# Side-chain replacements in a minibinder against a 2'-5' RNA ligase family protein

One arginine stands out on the target, a 2'-5' RNA ligase family protein from Weissella cibaria: in the starting model, it faced both acidic and basic binder side chains.

Target sequence: MLTDIQEIVQALPETTFFTTHLLPDYDYHNLLLVLDDPKNILKELHQALYSLSYFEPFLRRDIPFTPHITIARNQTKSQLDRLAHELMSKTIGLSVTFDTLVFEQIAENDQSIPLLKCHLT

Starting binder: MTPPRYRLRVPPSAPAEASDTITVPDDDGTVTVTLAYDADGRLVGVSDDGRASVEFDLPPRPR

Here is the predicted structure of the unmutated complex.
Amino acid sequence: MLTDIQEIVQALPETTFFTTHLLPDYDYHNLLLVLDDPKNILKELHQALYSLSYFEPFLRRDIPFTPHITIARNQTKSQLDRLAHELMSKTIGLSVTFDTLVFEQIAENDQSIPLLKCHLT
Amino acid sequence: MTPPRYRLRVPPSAPAEASDTITVPDDDGTVTVTLAYDADGRLVGVSDDGRASVEFDLPPRPR
Repeated sequence: MLTDIQEIVQALPETTFFTTHLLPDYDYHNLLLVLDDPKNILKELHQALYSLSYFEPFLRRDIPFTPHITIARNQTKSQLDRLAHELMSKTIGLSVTFDTLVFEQIAENDQSIPLLKCHLT
Repeated sequence: MTPPRYRLRVPPSAPAEASDTITVPDDDGTVTVTLAYDADGRLVGVSDDGRASVEFDLPPRPR
């Protein structure tokens, strides 16, 4: 698993993305900050990872891939709506540089366990 | 049995030089989000618990 992920992630160039808008995810209780991906770098990363047997069974073909950063977790619907309202003007058109990616496992208590660190060039 | 969850995390590309902290009061609870920026205004950290990181989740949680 980790060797396959390392090969996919190491192929990514260092890239700066721009944020477009906030997206409340009421099903998963997250507030998402959507990234503009005009060269499909994140789209192709998503496709390559989900081509692996470890992830392929979990691919949702009925939901479009939306590249994003998660900015809040475990929020109620009313909290998501209030956060989106307060953060909307502060979160449009920000730049985010991907120069390193850390692949992590998320434990049941939401604790992150780093498994792999890749520097992009 | 629930499959393991994974995430790609984007660590800060530069030190944080400024931040915005937003607190949302709600009858059901209070939530705080911090956005951290570098000297050029790039987003380098997002945390609801004060940790500075940018996160990209894989795969999605089951419904």

All structures and binding outcomes here were computed predictions, not measurements.

## V31I+L58Y

Binder Val31 touched target Gln75 and Leu83, while Leu58 grazed target His46, Leu49 and Tyr50. Predicted binding was about unchanged, so the start remained the running best. Tyr58 reached target Phe55 and Phe58, and Ile31 met target Gln79 and Leu83, with no evident net benefit.

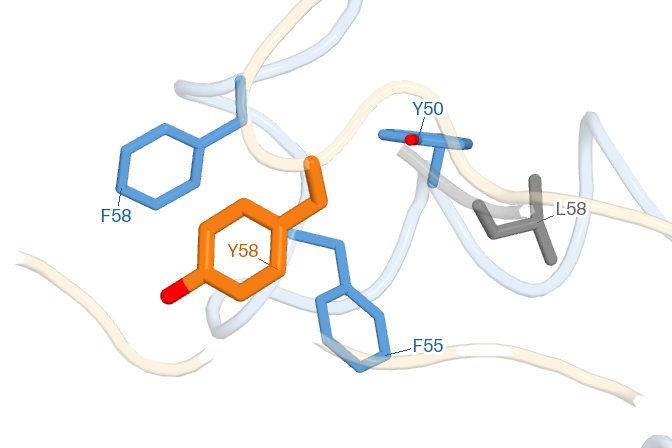
L58Y beside target Tyr50, Phe55 and Phe58, with the superimposed old side chain gray, the new one orange and target residues blue. Here and below, any dashes link polar atoms that lie close in one sampled model; only those that persist from model to model count as bonds in the text.

## V10L+L58F

Binder Val10 rested on target Phe98, and Leu58 made only glancing contact. This candidate was a better predicted binder and became the running best. Leu10 added target Leu101, while binder Phe58 nestled against target Leu49, Tyr50, Phe55 and Phe58. Either replacement, or both, probably buried more hydrophobic surface.

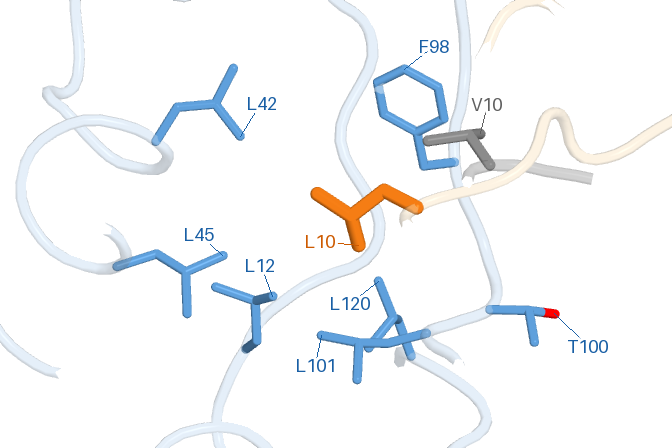
V10L among target Leu45, Phe98 and Leu101.

## R42N+S53L

Binder Arg42 hydrogen-bonded to target Thr97, and Ser53 skimmed target His68, Ile69 and Phe98. The pair was expected to hurt. Asn42 bonded to target Ser95 instead, and Leu53 found no firm contact, so perhaps nothing repaid the lost Thr97 bond.

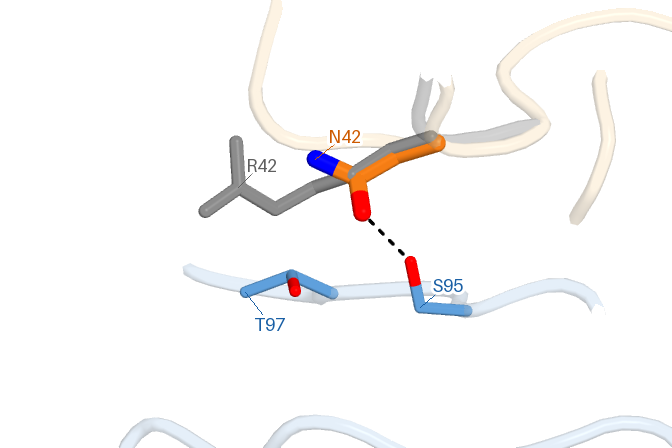
R42N beside target Ser95 and Thr97.

## R7L+V54W

Binder Arg7 held target Glu104 by backbone pairing and a salt bridge, and Val54 touched target Phe98. The candidate was predicted to bind far more weakly. The binder shifted, with Leu7 pairing with target Val102 and Trp54 meeting target Ile69. Lost charge or added bulk may have displaced the first strand.

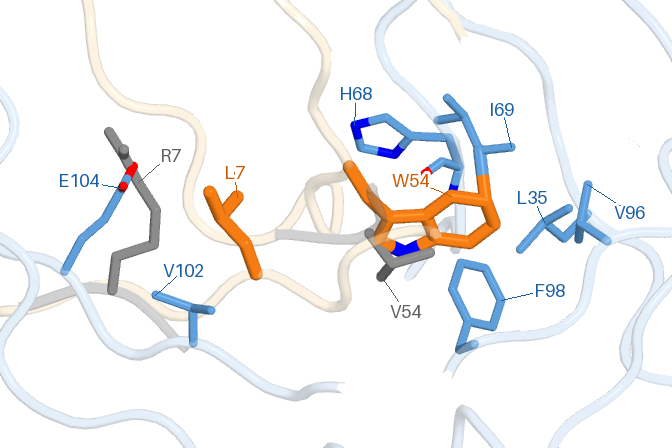
R7L+V54W with target Ile69, Phe98, Val102 and Glu104.

## Y37D+R63Y

Binder Tyr37 lay against target Leu94, and Arg63 against target Tyr28, near target Arg60. The result was a far poorer predicted binder. It could not be placed reliably, leaving its contacts unknown, although an aspartate would plausibly suit the greasy Leu94 badly.

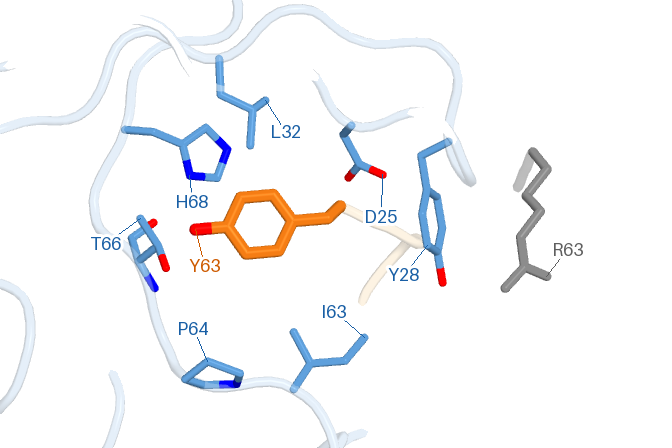
R63Y laid onto the earlier pose, near target Tyr28, Ile63 and Pro64.

## L10A+E55K

Binder Leu10 contacted target Phe98 and Leu101, and Glu55 formed a salt bridge with target Arg73. These replacements were expected to hurt greatly. Ala10 no longer reached Leu101, and Lys55 put a positive charge beside Arg73, suggesting both looser packing and repulsion.

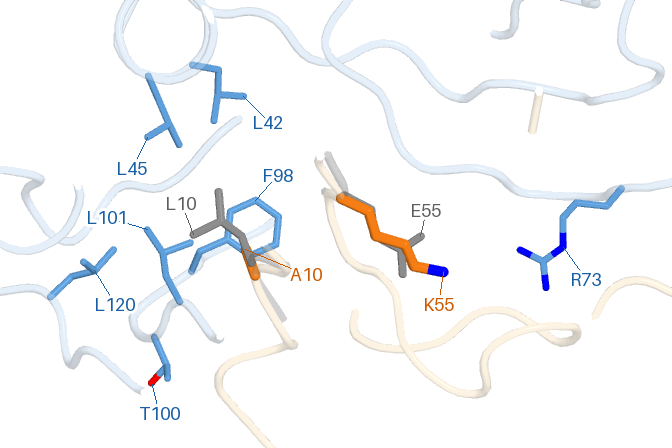
L10A+E55K with target Arg73, Phe98 and Leu101.

## R5N+R42T

Binder Arg5 leaned on target Ile106 and bridged to target Asp110, while Arg42 bonded to target Thr97. Weaker binding was predicted. Asn5 kept only the backbone bond to Ile106, and Thr42 turned to target Ser95 and Val96. The shorter side chains probably could not reach the old partners.

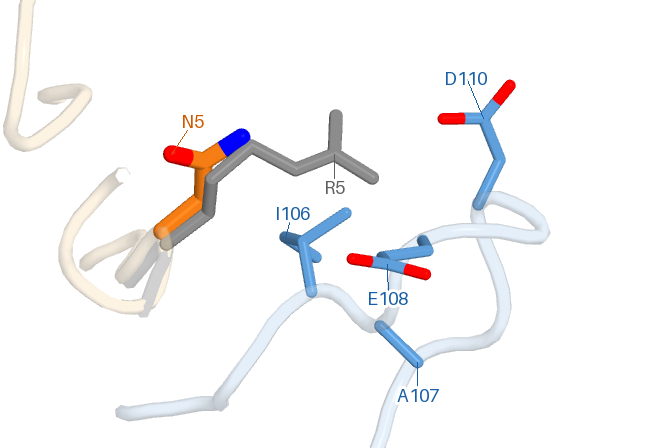
R5N near target Ile106 and Asp110.

## R5V+S53M

Binder Arg5 engaged target Ile106 and Asp110, whereas Ser53 hardly met the target. This candidate was a poorer predicted binder. Val5 preserved the Ile106 contacts but not the salt bridge, and Met53 found no stable partner. Packing alone apparently could not stand in for charge.

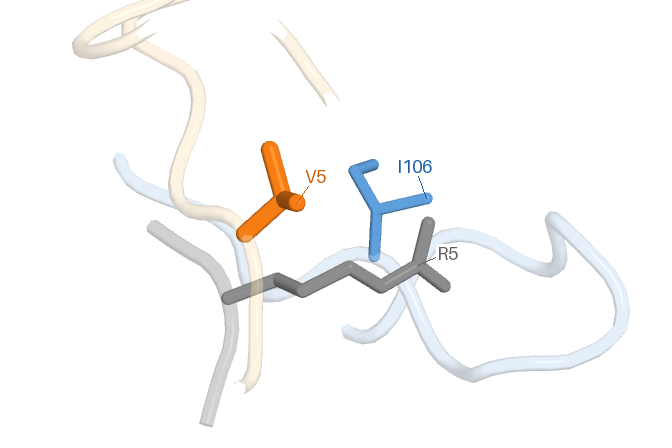
R5V beside target Ile106, with the old binder superimposed.

## Y6F+I22M

Binder Tyr6 sat among target Met1, Phe103, Gln105 and Leu115, and Ile22 on target Leu87 and Lys90. Much weaker binding was predicted. The binder moved, bringing Phe6 toward target Leu49 and Tyr50 and breaking backbone bonds to target Glu104 and Ile106. The tyrosine hydroxyl may have helped position the strand, though Met22 also changed partners.

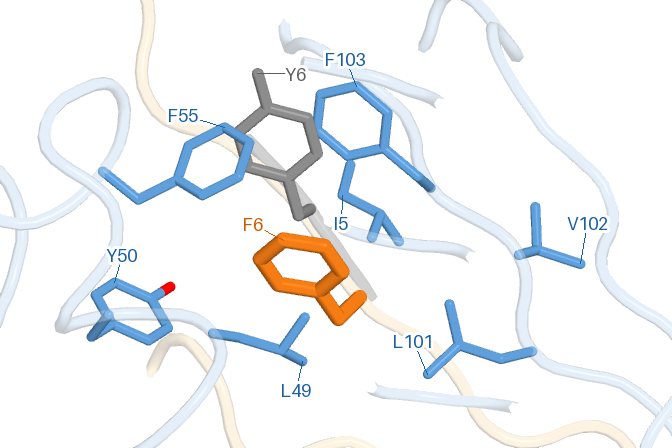
Y6F among target Leu49, Tyr50 and Phe103, with the old binder superimposed.

## R5L+P12Y

Binder Arg5 bridged to target Asp110, and Pro12 brushed target Thr97 and Phe98. The combination was expected to hurt substantially. Tyr12 gained contact with target Thr97 and Asp99, but Leu5 retained only its backbone bond. Losing the salt bridge, and perhaps proline's rigidity, likely outweighed that gain.

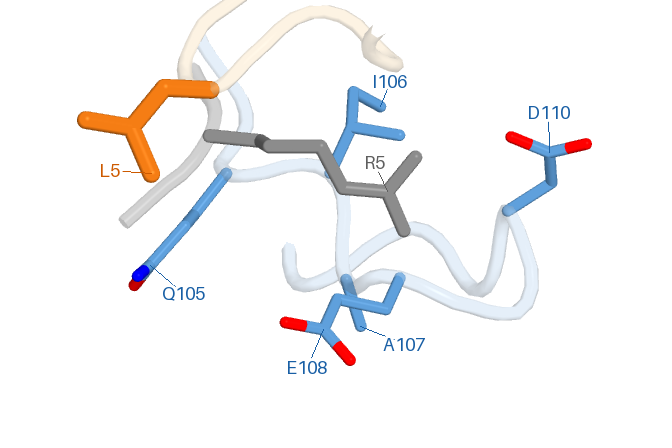
R5L near target Ile106 and Asp110.

## V31T+V46A

Binder Val31 touched target Gln79 and Leu83, and Val46 touched target Ile71. Predicted binding stayed about level, and neither replacement was kept. Thr31 hydrogen-bonded to Gln79 while retaining Leu83, and Ala46 still reached Ile71, suggesting tolerance for modest changes.

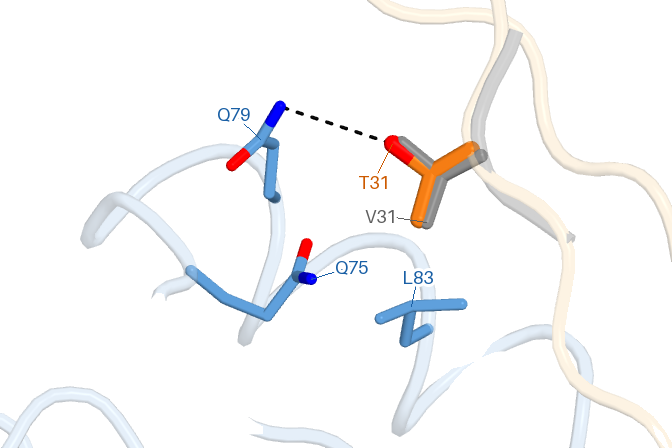
V31T beside target Gln75, Gln79 and Leu83.

## L10Q+L43F

Binder Leu10 lay against target Phe98 and Leu101, and Leu43 against target Leu94. The candidate was predicted to bind more weakly. Gln10 hydrogen-bonded to target Asp99 and Thr100 but left Leu101, while Phe43 added target Ile69 and Val96. A polar amide probably suited this hydrophobic patch less than leucine.

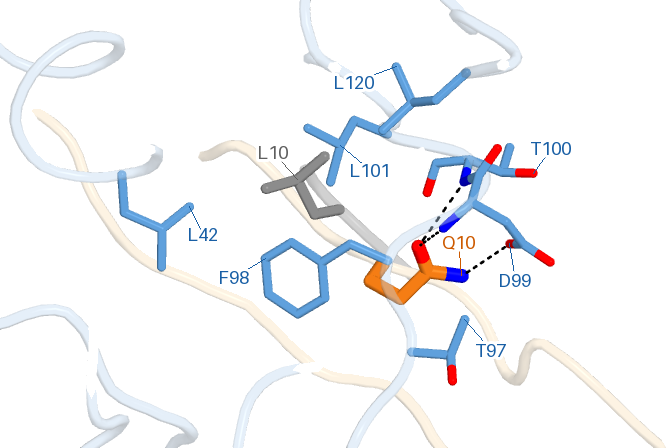
L10Q among target Phe98, Asp99, Thr100 and Leu101.

## R9T+E55D

Binder Arg9 paired with target Val102's backbone and bridged to target Glu104, while Glu55 bridged to target Arg73. A far poorer predicted binder resulted. Both salt bridges vanished as the binder shifted, Thr9 pairing with target Asp99 and Thr100, and Asp55 with target His68. Reach may therefore matter alongside charge.

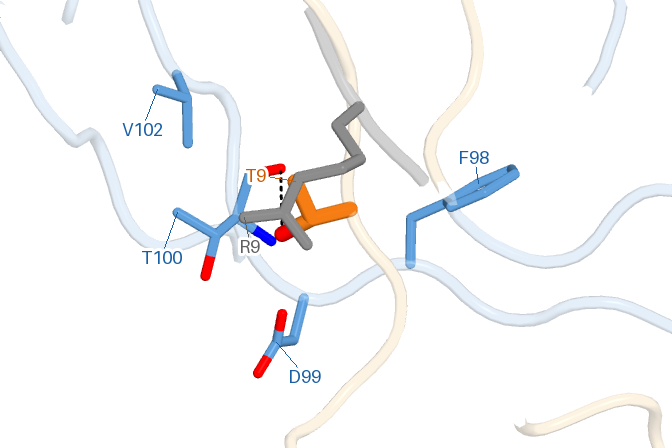
R9T near target Asp99, Thr100 and Val102, with the old binder superimposed.

## L43Y+F56T

Binder Leu43 touched target Leu94, and Phe56 pressed against target Leu45, His46, Leu49 and Phe65. This pair was expected to hurt severely. Tyr43 added target Ile69 and Val96, but Thr56 merely grazed target Tyr50. The vacated aromatic site seemed the likelier cause.

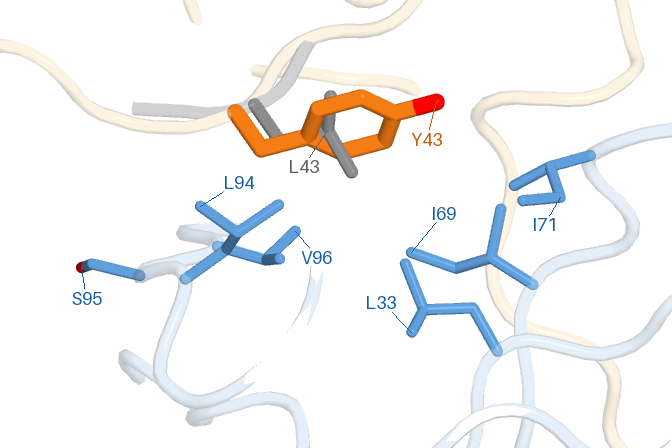
L43Y among target Ile69, Leu94 and Val96.

## R9I+L35F

Binder Arg9 held target Val102 and Glu104, while binder Leu35 skimmed target Lys90 and Thr91. The candidate was predicted to bind much more weakly. Phe35 reached target Ile71 and Thr91, but Ile9 only rested on Val102. Its missing backbone bond and salt bridge probably cost more than the packing returned.

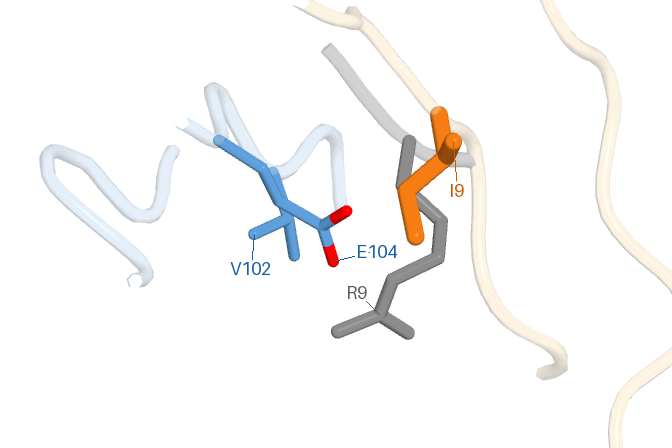
R9I beside target Val102 and Glu104.

## F56I+F58Y

Binder Phe56 and Phe58 shared target Leu49, within a patch including target Phe55 and Phe65. Replacing both gave a poorer predicted binder. Ile56 kept only Phe65, and Tyr58 swung away to bond with target Pro64's backbone, likely leaving the patch underfilled.

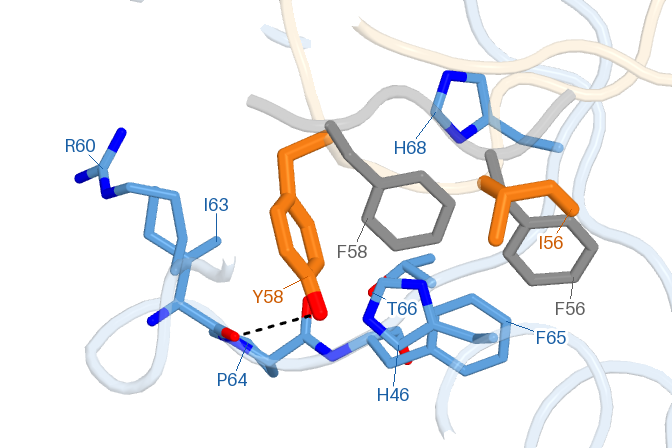
F56I+F58Y near target Arg60, Pro64 and Phe65, with the old binder superimposed.

## L8F+R42L

Binder Leu8 contacted target Leu49, Leu101 and Phe103, and Arg42 bonded to target Thr97. Far weaker binding was predicted. Phe8 added target Ile5 and Val9, while Leu42 traded the hydrogen bond for packing. The contacts did not explain so large a drop, though crowding was possible.

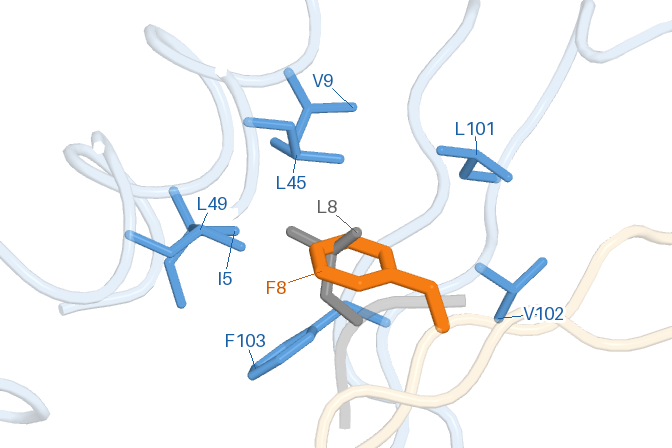
L8F among target Ile5, Val9, Leu49 and Phe103.

## P11A+S53A

Binder Pro11 rested on target Thr100, and Ser53 brushed target His68, Ile69 and Phe98. This candidate was predicted to bind far more tightly and became the running best. Ala11 formed backbone hydrogen bonds with target Asp99 and Thr100, while Ala53 stayed in light contact. Alanine has the backbone NH that proline lacks, so extended strand pairing was the likely reason, although neither replacement was tested alone.

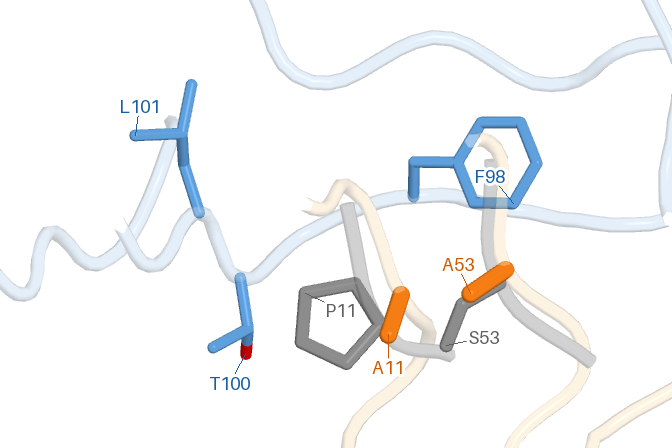
P11A+S53A with target Phe98, Thr100 and Leu101.

## Y37V+V54A

Binder Tyr37 touched target Leu94, and Val54 touched target Phe98. The replacements were expected to hurt greatly. Both smaller residues kept those partners but presumably buried less surface. Elsewhere, binder Asp26 lost its salt bridge to target Arg82.

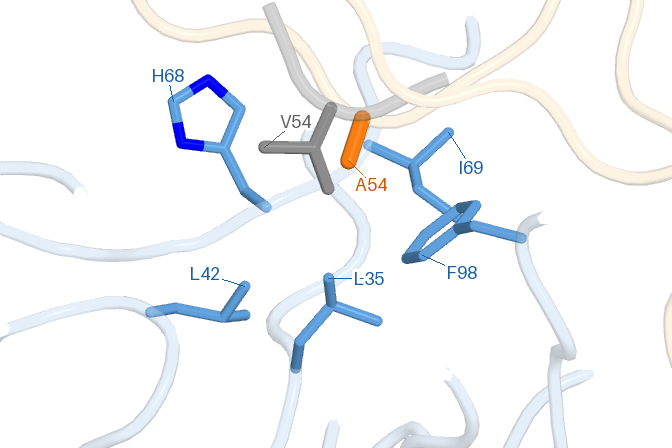
V54A near target Leu35, Ile69 and Phe98.

## What this target wants

The best design overall carried V10L+P11A+S53A+L58F and was a far better predicted binder than the start.

Final binder: MTPPRYRLRLAPSAPAEASDTITVPDDDGTVTVTLAYDADGRLVGVSDDGRAAVEFDFPPRPR

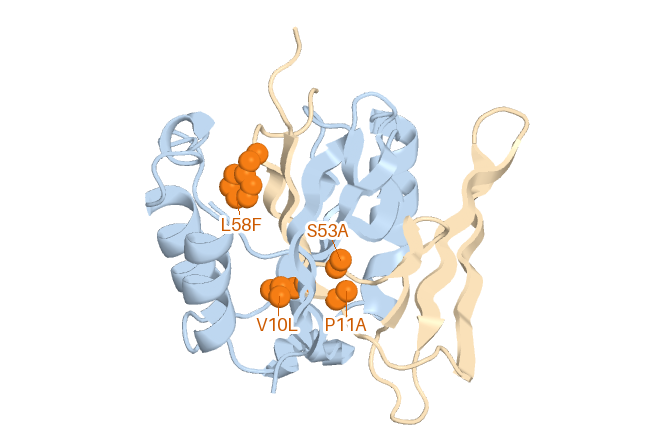
The final complex, with the target pale blue, the binder pale orange and the replaced side chains as orange spheres.

The predictions favored a binder strand, residues 5 to 11, paired along target Asp99 to Ile106, with a backbone NH available at position 11. They favored arginines at binder positions 5, 7 and 9, facing target Asp110 and Glu104, alternating with Tyr6, Leu8 and Leu10 against largely hydrophobic surface. Elsewhere they preferred binder Phe56 and Phe58 around target Leu49, Glu55 opposite target Arg73, Tyr37 on target Leu94, and Arg42 reaching target Thr97.

Because replacements came in pairs, these preferences remain inferences. Binder positions 31 and 46 appeared tolerant. The predictions disfavored candidates that removed the salt bridges, shrank Tyr37 or Phe56, resized Val54, made position 10 small or polar, or added bulk at binder positions 8 or 53.